# Designing a minibinder against a mycobacterial DUF3846 domain

The target is a DUF3846 domain-containing protein from Mycobacteriaceae.

Target sequence: MTVIKGVLIPADEDKPIELVEFDQSDLKAMQGYVGGWIQAVEGFRPPCTFIMNEEGKVNNLPLNRRGTLALWVHHAEFIDRDVLVGDVLLVGPADEETGDQLGVPDELVELLFNTEKYRYLVKTIGENGWHGNGIVLDDPWKAYNDALGLARRWTLVERVRVVAAA

Starting binder, the first parent sequence: RRRYRKKLEEALRRLEQKHPDELTPGEKALIEFHREELARMARDGDDDDDDKTDEEIMRDFFNQ

Here is the predicted structure of the unmutated complex.
């Protein structure tokens, strides 16, 4: 038995996100969080996995804006091309050597549960560094949204990130 | 954001020209998402006179 952490992102924006714990092999726990059979979508920077109900769109589950914004930041090819519906469970990748489900990366736990101030960074085409500015926000979801808005307006932006403000 | 709003409105128009029976569940979810985003932009009073170039956006970003 290996207990891992996940971030539960309810579709209902009036419900707070939750840090949940479950056995890495407990498929029924994951199914319980999303209300049915699971679908998984890969995220990056850091490697992570968005778990959702595989029939959510067929069954007209409500939009999950927070999950969608997070997916778009962590997997930019989905921006404006796909959205998430229903409750979303954010976990880590599968272990490269064992195939075991890993917990949500500590970086994301710290960002979403142990951070009061947020900013976002951009990486432009042809440069290797990440750039920030003086804007500081109180809400990670506004930071995700504003970062994505900048990526849409500024054609040279290749990637965006949301980080804790120093 | 005015540019993004125009893109959303155009994407919605193209999807809404399809017969409802021809929309996939994914397309229906995307339409709903875009409609909610347009409504949110309207409530937030987006600055629609900002037609900045990449250079102007870059300068504004680094001057914050």
């Amino acid at each position: 038995m290996t207990v891992i952490k996940g971030v539960l992102i309810p579709a209902d924006e009036d419900k707070p996100i939750e840090l949940v714990e479950f056995d890495q092999s407990d498929l029924k726990a994951m199914q319980g969080y999303v209300g049915g059979w699971i679908q998984a979508v890969e995220g990056f920077r850091p490697p992570c996995t968005f778990i959702m109900n595989e029939e959510g769109k067929v069954n007209n589950l409500p939009l999950n804006r927070r999950g969608t914004l997070a997916l778009w930041v962590h997997h930019a090819e989905f921006i404006d091309r796909d959205v998430l519906v229903g409750d979303v469970l954010l976990v880590g990748p599968a272990d490269e050597e064992t195939g075991d489900q890993l917990g949500v990366p500590d970086e994301l736990v710290e960002l979403l549960f142990n951070t009061e101030k947020y900013r976002y960074l951009v990486k432009t085409i042809g440069e290797n560094g990440w750039h920030g500015n003086g804007i500081v926000l109180d809400d990670p979801w506004k930071a995700y949204n504003d970062a994505l808005g900048l990526a849409r307006r500024w054609t040279l932006v290749e990637r965006v990130r949301v980080v804790a403000a120093a | 954001r005015r540019r993004y709003r125009k893109k959303l409105e155009e994407a919605l128009r193209r999807l809404e020209q399809k017969h409802p029976d021809e929309l996939t569940p994914g397309e229906k979810a995307l339409i709903e998402f875009h409609r909610e985003e347009l409504a949110r932009m309207a409530r937030d009073g987006d600055d629609d006179d900002d037609d900045k170039t990449d250079e102007e956006i870059m300068r504004d970003f680094f001057n914050q």

Nothing here was measured in a binding experiment: every structure and every effect described is a computed prediction.

## 1. F33→V and F61→E

The candidate carrying F33→V in helix 2 and F61→E in helix 3 was predicted to bind far worse than the parent sequence, which stayed unchanged. In the parent, binder F33 filled a patch formed by target L63, R65, T68, W72 and V83. Binder F61 sat among V122, H131, G132, N133, L150 and W154, and its backbone hydrogen-bonded to N133. The candidate had no dependable modelled pose, so its new contacts cannot be read. A likely reason is that valine is smaller than phenylalanine and glutamate puts a charge where an aromatic ring had been, though the two effects cannot be separated.

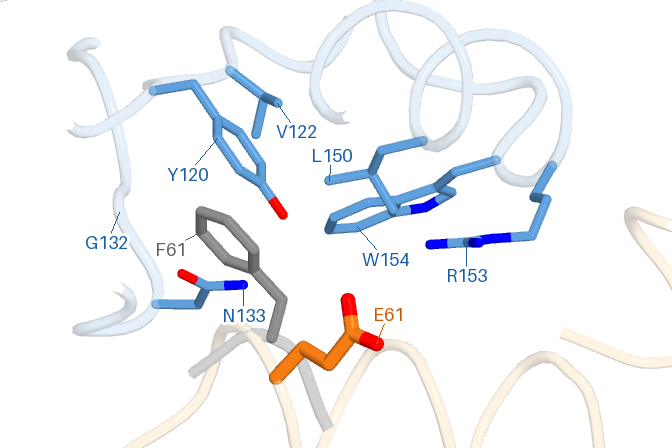
Close-up of F61→E, with the old side chain in gray, the new one in orange and target residues including V122, L150 and W154 in blue. Each close-up shows one of several predicted models, with close polar atoms joined by dashes; the description keeps to bonds found in a majority of the models.

## 2. Y4→E, I57→V and M58→R

With Y4→E in helix 1 and I57→V and M58→R in helix 3, predicted binding was about the same, and the parent sequence was kept. Y4 had hydrogen-bonded to target D80 and R152; E4 instead formed a salt bridge with R152 and touched G149. V57 kept contact with W154 but lost R153. R58 stayed against W154 and added a salt bridge to E127. The new charge pairs plausibly offset the lost contacts.

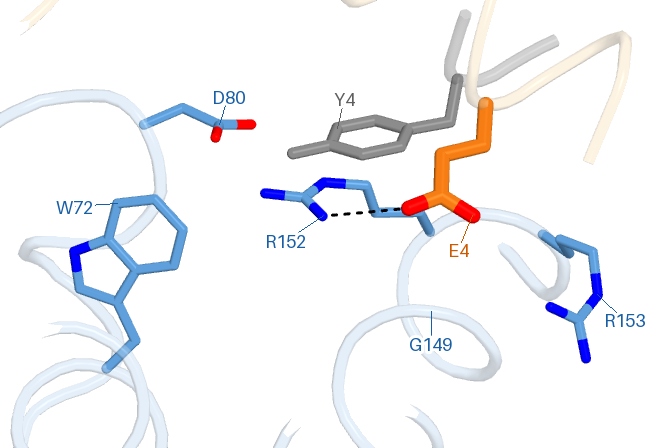
Close-up of Y4→E near target residues D80, G149, R152 and R153.

## 3. F33→L, F61→V and F62→L

This candidate combined F33→L in helix 2 with F61→V and F62→L in helix 3, and was predicted to bind far worse; the parent sequence stood. F33 and F61 held the contacts described for the first candidate, while F62 lay against target H131 and W154. Again the model gave no trustworthy pose. All three replacements are greasy but lack an aromatic ring, which suggests that hydrophobicity alone may not be enough here. Which loss mattered most is unknown.

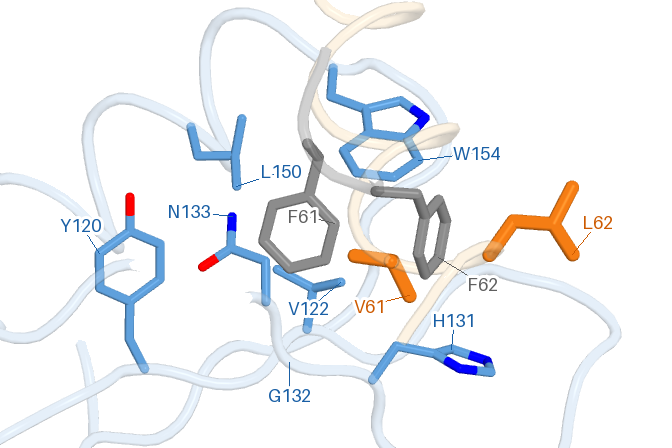
Close-up of F61→V and F62→L, laid onto the earlier design's pose, near target residues V122, H131, L150 and W154.

## 4. Y4→D, L30→I and E36→L

Substituting Y4→D in helix 1, and L30→I and E36→L in helix 2, left predicted binding about the same, so the parent sequence was retained. D4 replaced tyrosine's hydrogen bonds with a salt bridge to target R152 and a contact with R153. I30 settled more firmly against R81, D82 and V83, whereas L36 had only a faint touch on L63. Elsewhere, H34 gained a hydrogen bond to D80 and A29 lost K57. These mixed gains and losses are consistent with little net change.

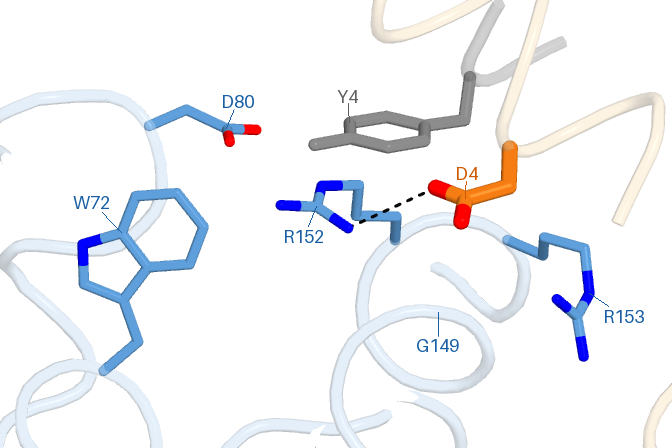
Close-up of Y4→D near target residues D80, G149, R152 and R153.

## 5. R3→D, A29→L and F61→H

R3→D in helix 1, A29→L in helix 2 and F61→H in helix 3 together gave a candidate predicted to bind far worse, and the parent sequence did not change. R3 had no lasting target contact and A29 rested on target K57, while F61 occupied its pocket around V122, L150 and W154. No reliable pose emerged. Histidine is aromatic but smaller and more polar than phenylalanine, a probable poor match for this pocket, although the other two substitutions may have contributed.

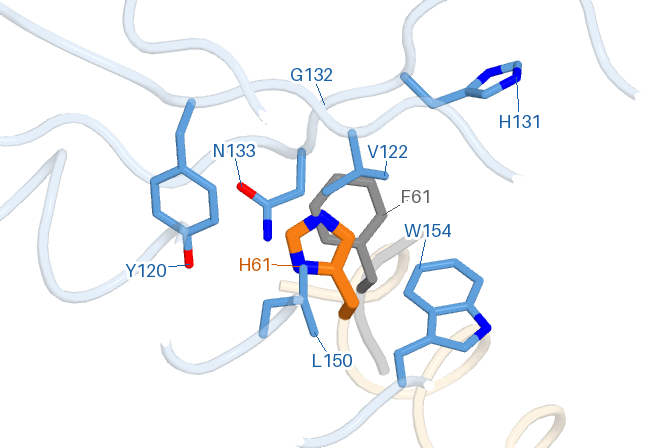
Close-up of F61→H near target residues V122, H131, N133, L150 and W154.

## 6. G26→K, E32→Y and F61→I

The combination of G26→K and E32→Y in helix 2 with F61→I in helix 3 was predicted to bind far worse than the parent sequence, which remained in place. G26 had only grazed target K57, E32 lay against L63, and F61 held its usual aromatic position. The pose was once more too uncertain to show replacement contacts. Isoleucine is hydrophobic but has no ring, so lost aromatic packing may be part of the cause; lysine placed near K57 could also have added repulsion.

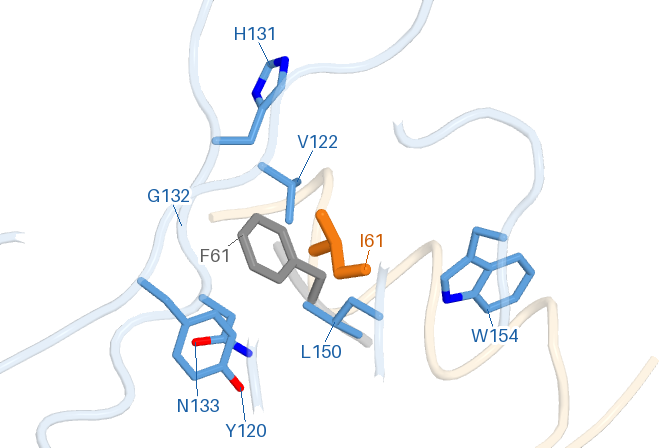
Close-up of F61→I near target residues V122, H131, L150 and W154.

## 7. R40→M, I57→E and M58→Q

Predicted binding was about the same after R40→M in helix 2 and I57→E and M58→Q in helix 3, and the parent sequence was kept. M40 still contacted target R65 but removed a like charge beside it. E57 kept I57's contacts with R153 and W154 and added a salt bridge to R153. Q58 remained against W154, as M58 had been. Binder E37 also gained a salt bridge with R152. The contacts do not explain why these apparent gains brought no predicted improvement.

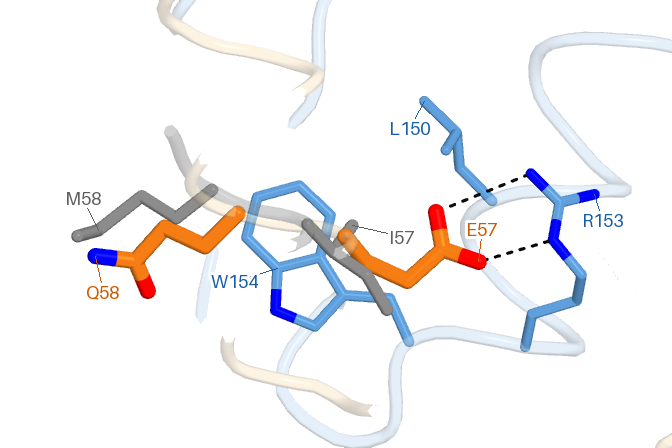
Close-up of I57→E and M58→Q near target residues L150, R153 and W154.

## 8. E37→L and D54→E

Changing E37→L in helix 2 and D54→E in helix 3 was predicted to make binding worse, leaving the parent sequence as it was. E37 had formed a salt bridge with target R65; L37 only grazed N145 and R152. E54 preserved everything D54 had done: contacts with W154 and T155, and hydrogen bonds to T155's side chain and backbone. R40 gained a salt bridge with E13, but E36 lost L63 and I57 lost W154. Losing the negative partner for R65 is a plausible cause, though not an isolated one.

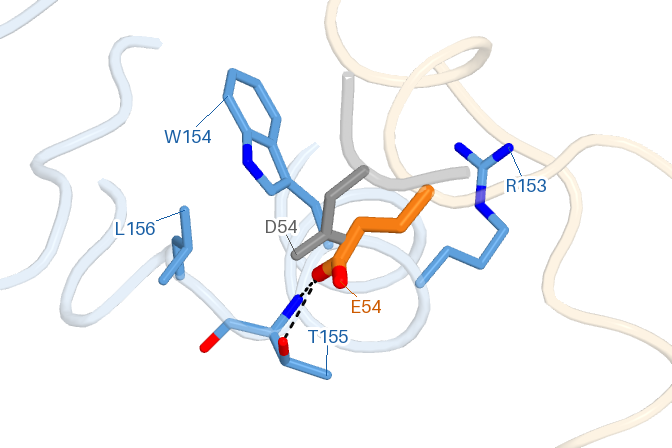
Close-up of D54→E near target residues R153, W154, T155 and L156.

## 9. P25→W, D54→V and Q64→Y

A candidate with P25→W in helix 2, D54→V in helix 3 and Q64→Y in the end loop was predicted to bind worse, so the parent sequence stayed. W25 kept P25's contacts with target K57 and V58. Y64 kept N133 and I135 and added G134. V54, however, retained only W154, losing T155 and both hydrogen bonds to it. Valine's side chain cannot hydrogen-bond, which probably hurt, even with a new R40 salt bridge to E13.

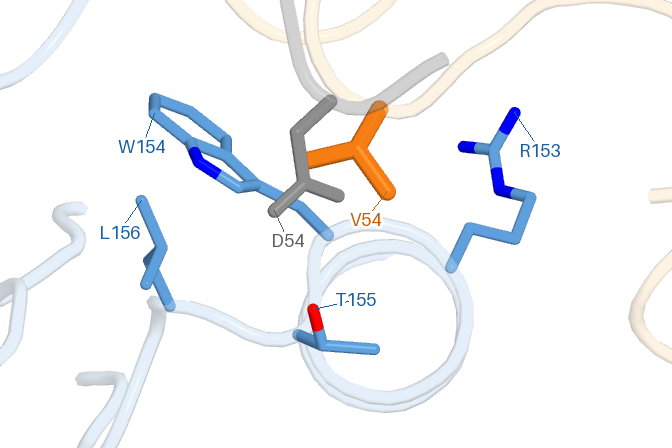
Close-up of D54→V near target residues R153, W154, T155 and L156.

## 10. R1→S, Y4→E and M58→R

With R1→S in the starting loop, Y4→E in helix 1 and M58→R in helix 3, the candidate was predicted to bind better and became the new parent sequence. S1 kept R1's contact with target R153. E4 exchanged tyrosine's hydrogen bonds for a salt bridge with R153 and contacts with G149 and R152. R58 kept W154 and paired with E127. R3 also gained contact with R153 and a hydrogen bond to its backbone. Better charge matching is a reasonable explanation, but credit belongs to the set.

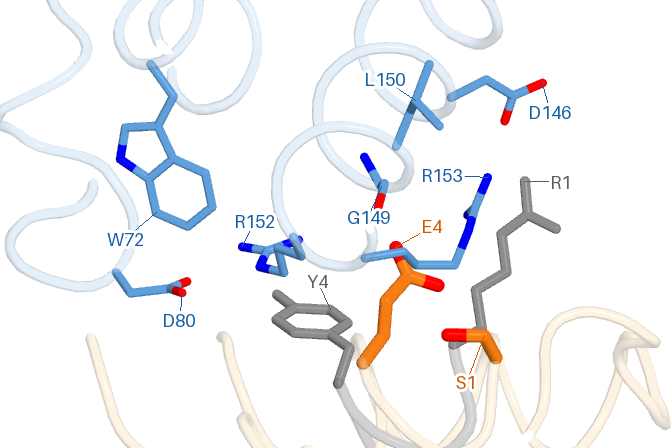
Close-up of R1→S and Y4→E near target residues D80, G149, R152 and R153.

## 11. E32→D, E37→R and D47→A

E32→D and E37→R in helix 2, plus D47→A in a loop, yielded a candidate predicted to bind worse than the new parent sequence, which was retained. D32 still touched target L63, and position 47 had no lasting contact before or after. R37 gave up the salt bridge with R65, paired with D80 instead, and sat near the like-charged R152. S1 and R3 also lost their contacts with R153. The reversed charge at position 37 may explain part of the decline.

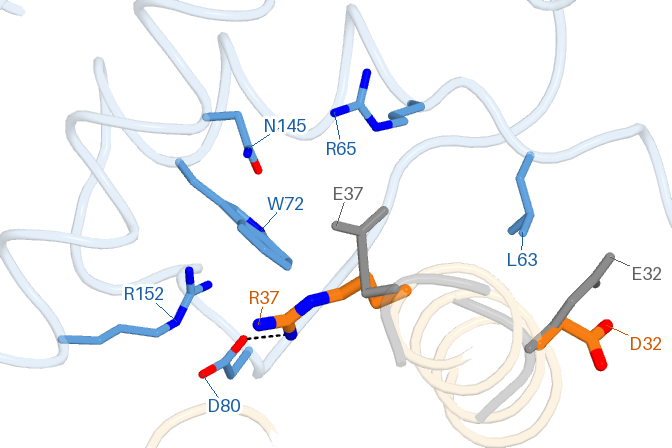
Close-up of E32→D and E37→R near target residues L63, R65, D80 and R152.

## 12. A29→F, R40→V and R58→N

Introducing A29→F and R40→V in helix 2 and R58→N in helix 3 was predicted to make binding far worse; the parent sequence was unchanged. F29 made broader contact with target K57, N60, L63 and V85 than A29 had. V40 lost R40's salt bridge with E13 and its contact with R65. N58 kept W154 but lost the salt bridge with E127. E37 also switched its salt bridge from R65 to R152. Two neutral replacements for charged residues may have outweighed F29's added contact.

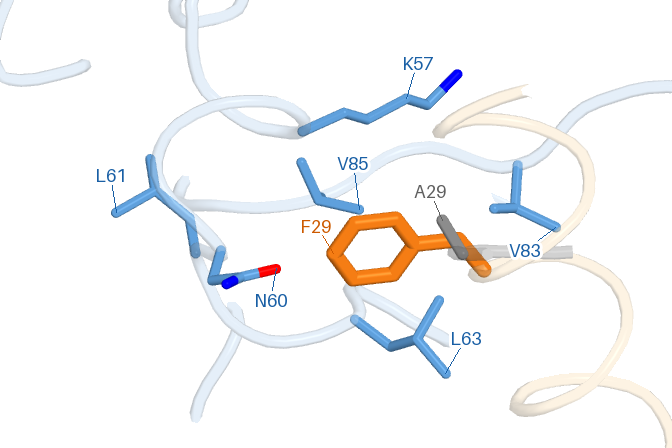
Close-up of A29→F near target residues K57, N60, L63 and V85.

## 13. K7→S and E36→Q

K7→S in helix 1 and E36→Q in helix 2 produced a candidate predicted to bind better, and it became the parent sequence. K7 had hydrogen-bonded to the backbone of target R152; S7 hydrogen-bonded to R152 and also lay against it. Q36 kept E36's contact with L63, and H34 gained a hydrogen bond to D80. Removing a positive charge beside an arginine may have helped, but the two substitutions were not tested separately.

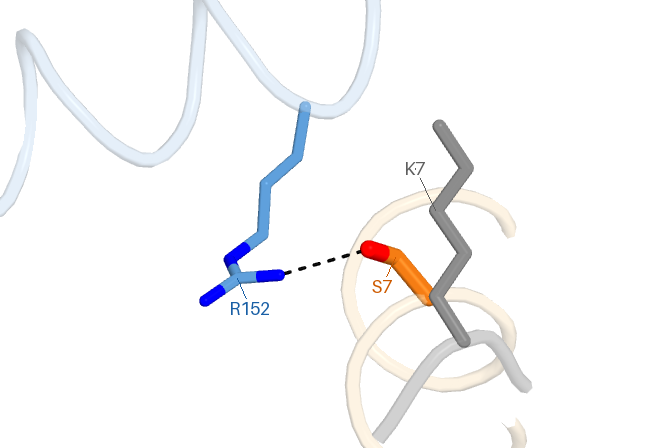
Close-up of K7→S near target residue R152.

## 14. G26→A, I57→T and Q64→N

Predicted binding held about level when G26→A in helix 2, I57→T in helix 3 and Q64→N in the end loop were combined, so the parent sequence was kept. A26 still only grazed target K57, now with a slight touch on D82. T57 kept W154 but lost R153. N64 preserved contacts with N133 and I135 and the backbone hydrogen bond with G134. Such small contact changes fit a neutral result.

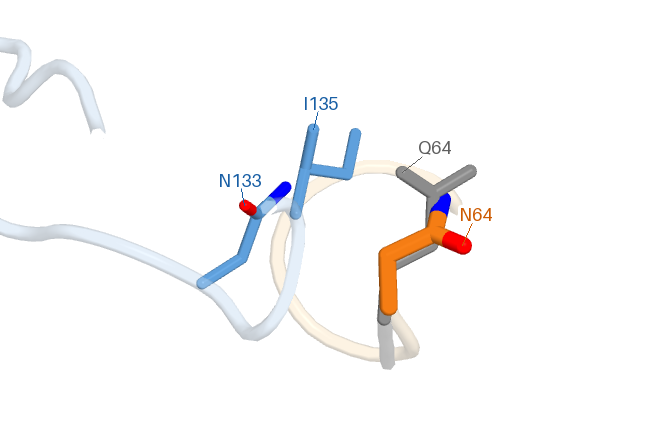
Close-up of Q64→N near target residues N133 and I135.

## 15. K6→E, G26→A and I57→T

This candidate, with K6→E in helix 1, G26→A in helix 2 and I57→T in helix 3, was predicted to bind better and became the parent sequence. Position 6 had no lasting target contact as lysine or glutamate. A26 still brushed K57, and T57 again kept W154 while giving up R153. The contacts do not explain the gain, and K6→E was not tested alone.

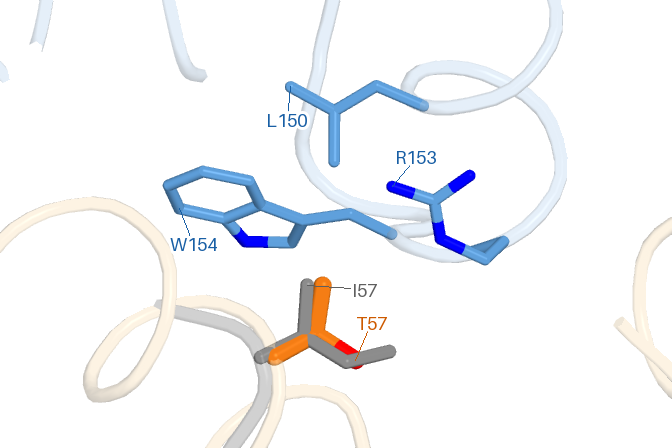
Close-up of I57→T near target residues L150, R153 and W154.

## 16. H34→L, R35→K and Q64→N

H34→L and R35→K in helix 2, with Q64→N in the end loop, brought no clear change in predicted binding; the parent sequence remained. H34's hydrogen bond to target D80 gave way to L34's faint touches on W72 and D80. Position 35 had no lasting contact in either form. N64 again reproduced Q64's contacts. The lost polar contact at position 34 therefore had no visible net cost in this combination.

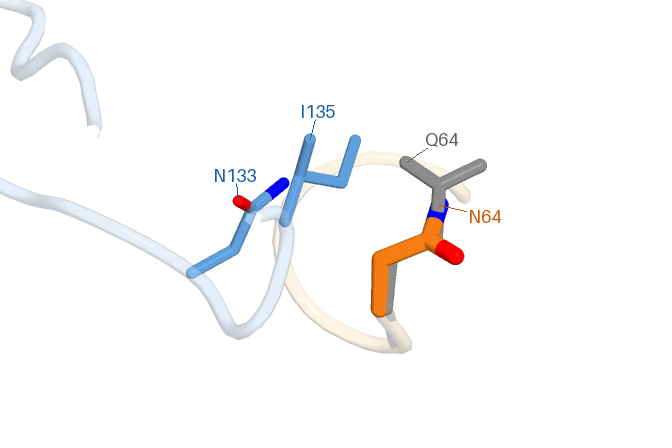
Close-up of Q64→N near target residues N133 and I135.

## 17. S1→R, L8→K and F62→Y

S1→R in the starting loop, L8→K in helix 1 and F62→Y in helix 3 made a candidate predicted to bind worse, so the parent sequence stood. R1 lost S1's contact with target R153. K8 still touched R152 but brought a like charge close to it. Y62 kept H131 and gained a hydrogen bond to E127. R3 and E4 also lost contacts with R153. Added positive charge near the target's arginines is a plausible problem, despite tyrosine's new bond.

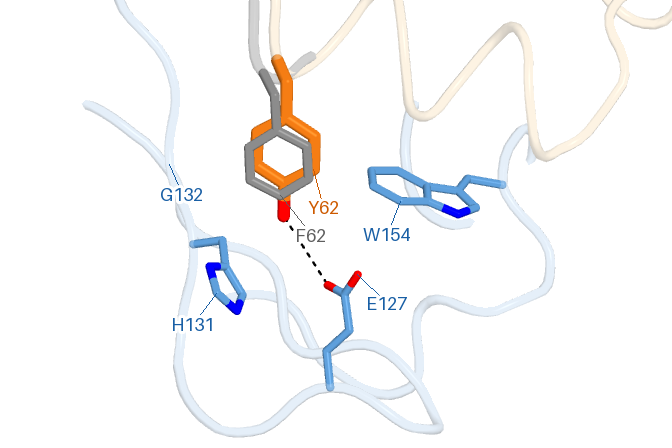
Close-up of F62→Y near target residues E127, H131, G132 and W154.

## The resulting design

The best design was the parent sequence set by the K6→E, G26→A and I57→T candidate. It was predicted to bind far better than the starting binder.

Final binder sequence: SRRERESLEEALRRLEQKHPDELTPAEKALIEFHRQELARMARDGDDDDDDKTDEETRRDFFNQ

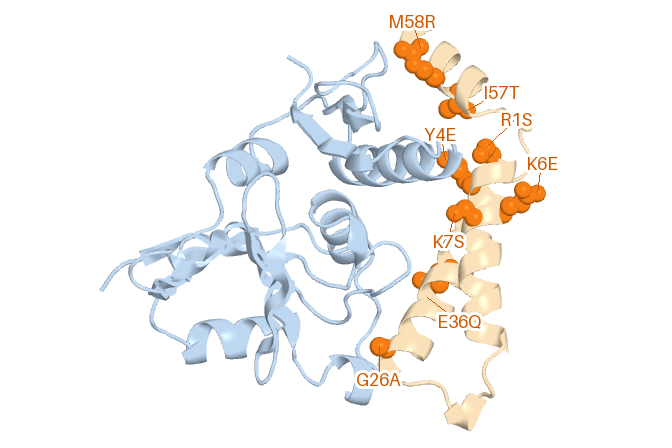
The whole final complex, with the target in pale blue, the binder in pale orange and the side chains that differ from the start as orange spheres.

## What this target wants from a binder

The predictions favor a large, nonpolar aromatic side chain at binder position 61, facing V122, L150 and W154. Glutamate, valine, histidine and isoleucine all appeared there in candidates that fared far worse, though never alone. Keeping phenylalanine at 33 is also prudent, but its replacements were always tested alongside changes at 61.

Charge should complement the target. An acid at 4 suits R152 and R153, and an acid at 37 suits R65; both replacements at 37 accompanied worse predictions. An acid at 54 can hydrogen-bond to T155, and arginine at 58 can pair with E127. Extra positive charge near R152 and R153 is best avoided, although these effects were not isolated.

Positions 57 and 64 look more forgiving: several side chains at 57, and asparagine at 64, were compatible with unchanged or better predictions. More contacts did not guarantee a better prediction, so a new contact is best weighed against those it displaces.